Nanobody design against a HicB family protein

Target, a HicB family protein from Mycobacteriaceae: MVVGALADHRAMTDTEPQWTYRAQWSPEYREYFGLCLEFPTLCARAFTAHEAVERAQRLVEQEVADRLAADMDLPQPLTDRRYSGSFMVRTSPILHAKLMVEAAEQRVSLNQWVVQKLAARPMVSFDDY

Starting nanobody, numbered sequentially along the chain: QVQLQESGGGSVQAGGSLTLSCAASGYISDRFSMGWFRQAPGKENEGVAAINMINGGTTYADSVKGRFTISRDNAKDTVYLRMNSLKPEDTAIYYCASGENITLSSPRNAYWGQGTQVTVSS

Modelled complex:
Amino acid sequence: MVVGALADHRAMTDTEPQWTYRAQWSPEYREYFGLCLEFPTLCARAFTAHEAVERAQRLVEQEVADRLAADMDLPQPLTDRRYSGSFMVRTSPILHAKLMVEAAEQRVSLNQWVVQKLAARPMVSFDDY
Amino acid sequence: QVQLQESGGGSVQAGGSLTLSCAASGYISDRFSMGWFRQAPGKENEGVAAINMINGGTTYADSVKGRFTISRDNAKDTVYLRMNSLKPEDTAIYYCASGENITLSSPRNAYWGQGTQVTVSS
Repeated sequence: MVVGALADHRAMTDTEPQWTYRAQWSPEYREYFGLCLEFPTLCARAFTAHEAVERAQRLVEQEVADRLAADMDLPQPLTDRRYSGSFMVRTSPILHAKLMVEAAEQRVSLNQWVVQKLAARPMVSFDDY
Repeated sequence: QVQLQESGGGSVQAGGSLTLSCAASGYISDRFSMGWFRQAPGKENEGVAAINMINGGTTYADSVKGRFTISRDNAKDTVYLRMNSLKPEDTAIYYCASGENITLSSPRNAYWGQGTQVTVSS
């Protein structure tokens, strides 16, 4: 049962997977697709985003039940994984050279420059005014 | 009616590669998902890979991740299973399945092909 506010929250999160759902409008089908990122083959459809997600939730609930009945593993929720912050990027020699020159121009390491490019989209700047 | 025709099975030595294909015909208008399942002698049916034909989402059994790739050609209503680095334990009859939301665990209300044999010798 509930043991304490912080401890109970962590215990419930660890035992109840929190899947990541999305609703996505499809111009081709003129409907919303309901998706779950951890179960990429499941796709629900509805005229409203709300119902598309509800239908996707029901599909995922059935799939989870089926996997448990078959003694199969569940995916780990994307938001519940530990990420090191380190990963390898393979790119073309041309783009690699461009990034090296740009990093040198900015007087930062290649890694710092790449991180800035991945994170950089200032919402507003005085120059954009 | 959906009809499924598998092809591409055969015998190879361990470490080899094969590509299976499954062509779907008949009515499959817009809620289409396909997958590959296999059954080795004396073993239960096992999901191998599945793909959503609308958005391209894929899933794989842990035993084949990194070695097998499922792909689609919607113009031909066909899915492919490219199998690399084959092992003797991959020996099985491989079945194509089609349905609204094919998964590896329980392909409810799926249409099935007749199967194609894959044999991997040591």

All structures and binding effects here are computed predictions, not experimental measurements.

1. Does I102V/R108L tend to improve or spoil binding relative to the starting design, the first incumbent? Prediction: it tends to spoil it. In CDR3, I102 hydrogen-bonds through its backbone to target T41, and R108 forms a salt bridge with target D66. Leucine cannot supply that charge, but the mutant cannot be placed reliably, so its contacts are unknown.

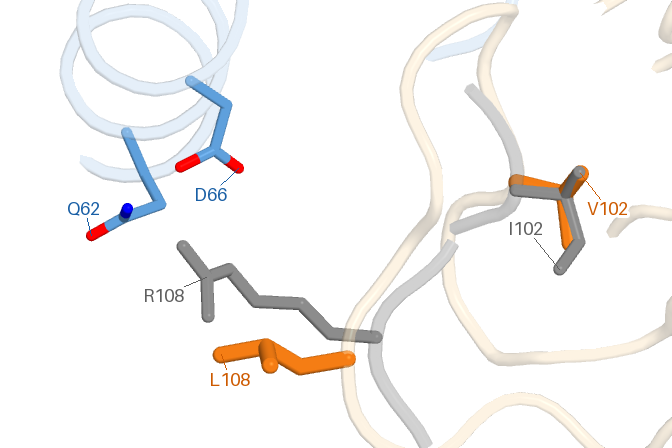
R108L/I102V near target Q62 and D66, with old side chains gray, new ones orange and target residues blue. In every panel, a dashed line is a polar contact in that particular model; the text follows the consensus of the predictions, so the two can differ.

2. How does N52K/T58E bind compared with the incumbent? Prediction: much more weakly. In CDR2, N52 rests against target T41 and hydrogen-bonds to its backbone, while T58 grazes target P40 and T41. Long, charged side chains may fit this loop poorly, though the modelled complex is too uncertain to tell.

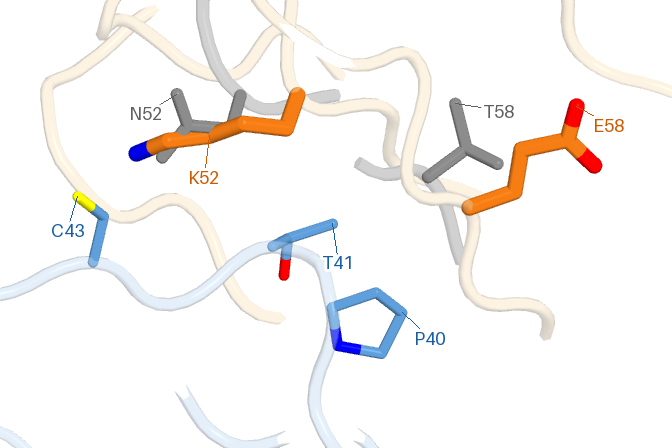
N52K/T58E with target P40, T41 and C43.

3. Suppose R31S/R108G is introduced. Does binding drop? Prediction: yes, it drops. CDR1 position 31 makes no lasting contact with either side chain. G108 gives up the salt bridge to target D66, and binder S106 also leaves that aspartate. Losing this hold on the target's helix is the likelier cause.

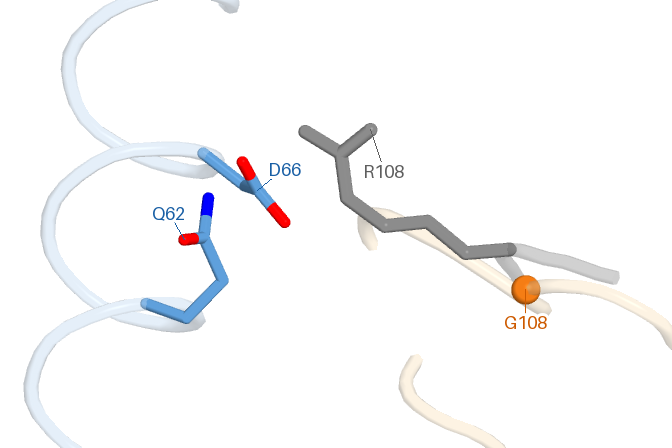
R108G with target Q62 and D66.

4. Does G57T/L104F/S105D help or hurt? Prediction: it hurts badly. G57 in CDR2 skims target P40 and T41, and L104 in CDR3 has no stable partner. S105 hydrogen-bonds to target E63 and lies against target D66, R67 and M72. An aspartate there could be repelled by the two acids, but without a dependable model of the complex this remains a guess.

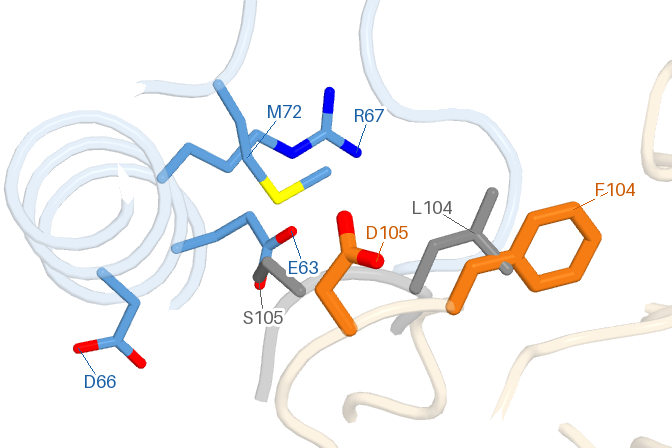
S105D/L104F with target E63, D66, R67 and M72.

5. Does S29F/F32L/N55F favor or disfavor binding? Prediction: it favors binding, and this mutant becomes the incumbent. In CDR2, N55 only brushes target L35 and P40, whereas F55 settles against target strand residues Q24, F33 and L35, although binder I54 loses touch with that phenylalanine. In CDR1, F29 and L32 gain faint contacts, including with target Y29 and R45. An aromatic ring covering a largely nonpolar patch plausibly explains the gain, though no replacement is tested alone.

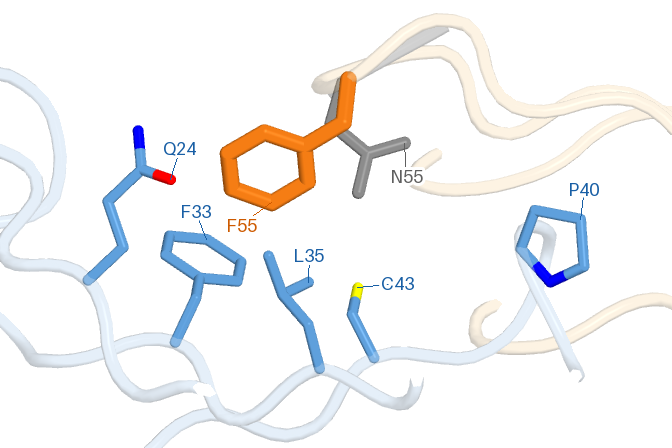
N55F with target Q24, F33, L35, P40 and C43.

6. Does S33K/T103G/S106E tend to improve or spoil binding? Prediction: it tends to spoil it. K33 in CDR1 reaches further than serine, meeting target T41 and hydrogen-bonding to the backbone of target C43. However, G103 in CDR3 gives up threonine's packing against target L42 and E63 and its hydrogen bond to the latter. E106 hardly meets target D66, perhaps because both are acidic, and binder N52 loses its hydrogen bond. These losses seem to outweigh the gains.

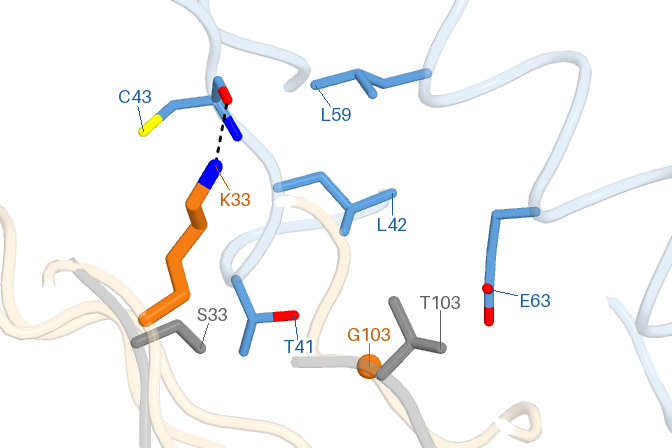
T103G/S33K with target T41, L42, C43, L59 and E63.

7. How does F55M/R108H compare with the incumbent? Prediction: it binds more weakly. M55 keeps target F33 and L35 but trades target Q24 for C43. H108 hydrogen-bonds to target D66, where arginine had a salt bridge and also leaned on target Q62. Either the missing phenyl ring or histidine's shorter, mostly neutral side chain could be responsible.

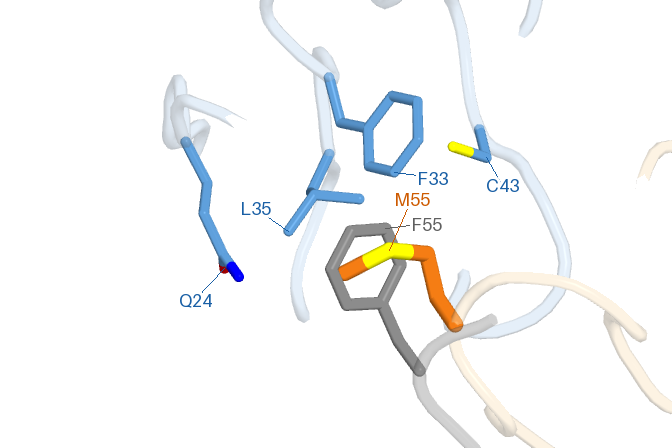
F55M with target Q24, F33, L35 and C43.

8. With F29D/S33T/F55N in place, does binding drop? Prediction: yes, it falls. Binder D29 loses phenylalanine's faint contacts, and T33 grazes target T41 just as serine does. N55 withdraws from the strand patch, only skimming target L35 and P40. Binder I54 returns to target F33 and N101 reaches target L59, apparently without making up for the ring.

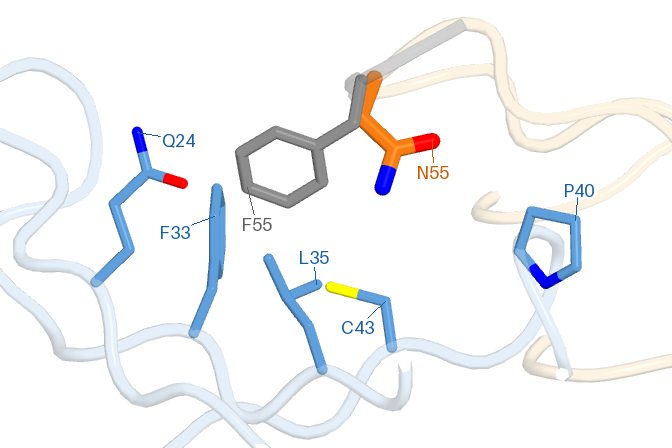
F55N with target Q24, F33, L35, P40 and C43.

9. Does F55M/N101W help or hurt? Prediction: it hurts severely. M55 meets target Q24 and L35 but not F33. In CDR3, N101 touches target L42 and hydrogen-bonds to the backbone of target C43. Tryptophan spreads over target L42, L59, Q62 and E63 but forfeits that bond, and binder N52 loses its own. Added bulk seems a poor substitute for these polar anchors.

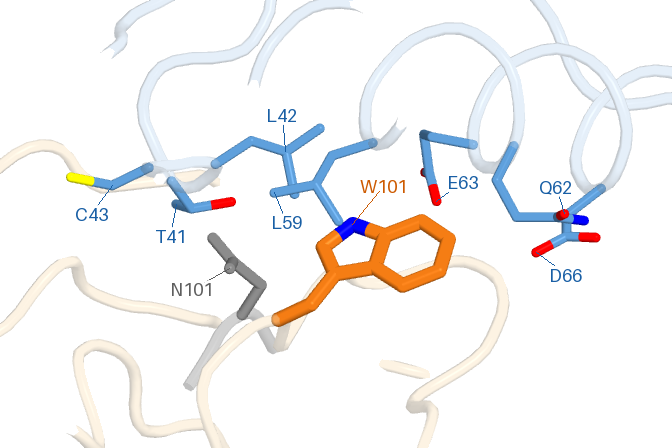
N101W with target T41, L42, C43, L59, Q62, E63 and D66.

10. Does F55S/S106G favor or disfavor binding? Prediction: it disfavors it. S55 leaves target Q24, F33 and L35 and merely brushes target P40, while G106 has no side chain to rest on target D66. Both replacements shed contact, so either may contribute.

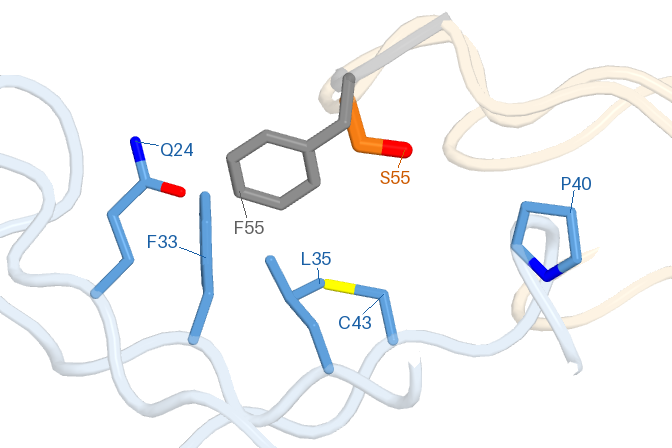
F55S with target Q24, F33, L35, P40 and C43.

11. Does S33T/S106N tend to improve or spoil binding? Prediction: it tends to improve it, making this the new incumbent. N106 stays against target D66 and adds a hydrogen bond, as an amide can with a carboxylate. T33 still only grazes target T41. Elsewhere, binder I28 meets target Y29 and binder E100 forms a salt bridge with target R45, so the gain may be spread across the interface.

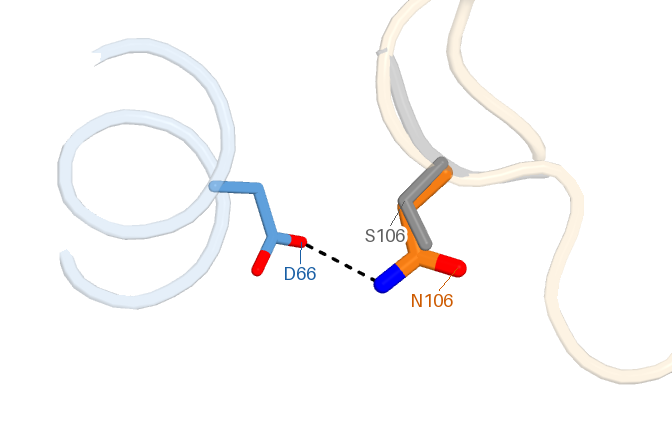
S106N with target D66.

12. How does A50G/N106K bind relative to the incumbent? Prediction: about equally well, so the incumbent stays. CDR2 position 50 skims target T41 either way. K106 lies against target D66 without the hydrogen bond. That bond may be dispensable, or lysine's positive charge may compensate.

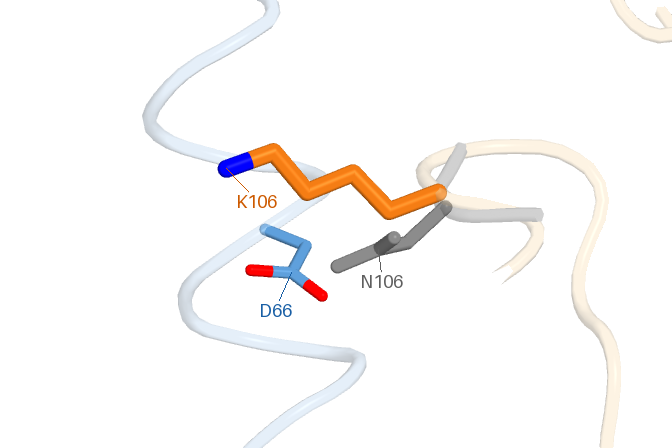
N106K with target D66.

13. Assume I28T/M53R/S105V is introduced. Does binding drop? Prediction: no, it stays roughly level, and the incumbent is kept. T28 loses target Y29, which R53 in CDR2 now brushes. V105 keeps target D66 and M72 but loses target R67 and the hydrogen bond to target E63. Binder E100's salt bridge also goes. New contacts from binder F29 and L32 to target Y29 may offset these losses.

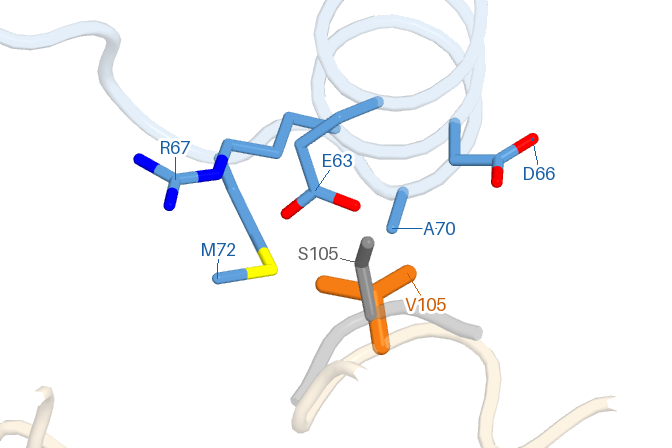
S105V with target E63, D66, R67, A70 and M72.

14. Does G57K/T58K help or hurt? Prediction: it hurts greatly. K57 presses against target P40, which glycine only skims, while position 58 remains marginal. Binder I28 and F29 both lose target Y29. Crowding beside the proline may shift the nanobody, and moving binder D62 away from the like charge of target D73 brings no rescue.

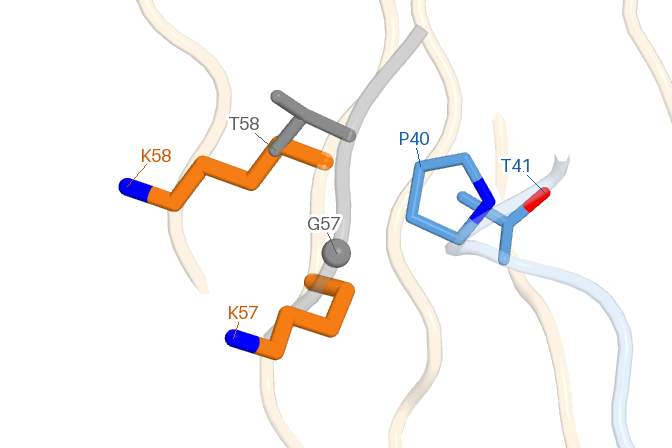
G57K/T58K with target P40 and T41.

15. Does I51L/I54V/G57D favor or disfavor binding? Prediction: it strongly disfavors it. In CDR2, L51 grazes target T41 as isoleucine does, and V54 keeps target Y29 and adds target F33. D57 pushes against target P40, while binder N52 loses its hydrogen bond and I28 leaves target Y29. Neutral, positive and negative replacements of G57 all accompany large predicted losses, suggesting a need for glycine's small size or flexibility, though none is isolated.

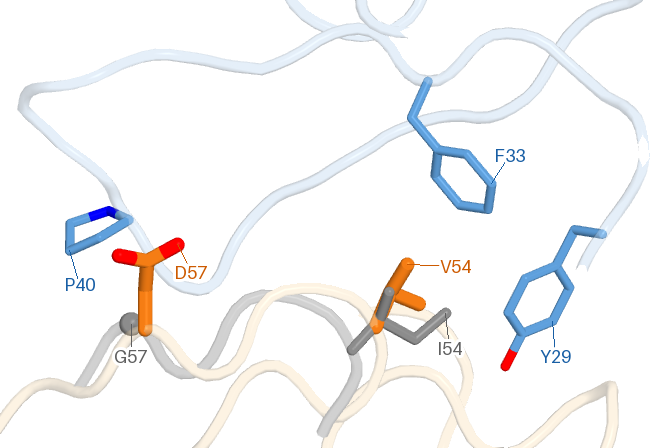
I54V/G57D with target Y29, F33 and P40.

The best design overall is mutant 11, which carries S29F/F32L/S33T/N55F/S106N. It is predicted to bind far better than the starting nanobody, with moderate confidence in the modelled interface.

Final sequence: QVQLQESGGGSVQAGGSLTLSCAASGYIFDRLTMGWFRQAPGKENEGVAAINMIFGGTTYADSVKGRFTISRDNAKDTVYLRMNSLKPEDTAIYYCASGENITLSNPRNAYWGQGTQVTVSS

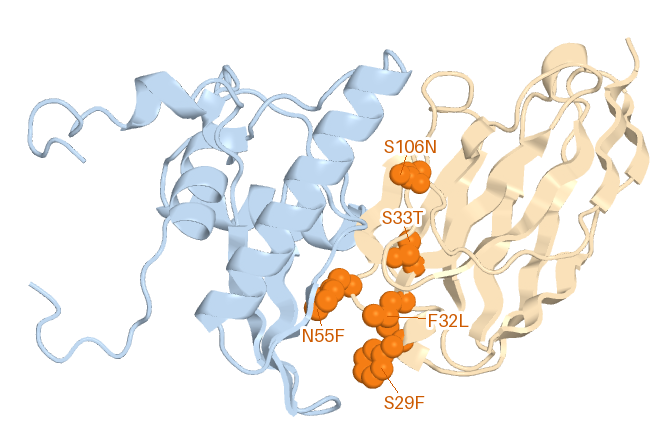
The final complex, with the target pale blue, the binder pale orange and side chains that differ from the start as orange spheres.

What does this target want from a binder? Since every mutant combines replacements, the preferences are inferred. The predictions favor phenylalanine at binder position 55, covering target Q24, F33, L35 and C43, over methionine, asparagine or serine. Nonpolar I28, F29 and I54 gather around target Y29, and E100 pairs with target R45. Along the target loop, the models favor compact hydrogen-bonding side chains, with N52 bonding to the backbone of target T41 and N101 to that of target C43, and glycine at 57.

At the acidic helix, the predictions favor T103 and a small neutral residue at 105 beside target E63, and asparagine or lysine at 106 beside target D66. R108 is worth keeping, since every mutant that replaces it fares worse, although it is not among the final model's main contacts. The predictions argue against acids at 105 or 106, lysine at 52, tryptophan at 101, charges at 58 and added bulk at 57.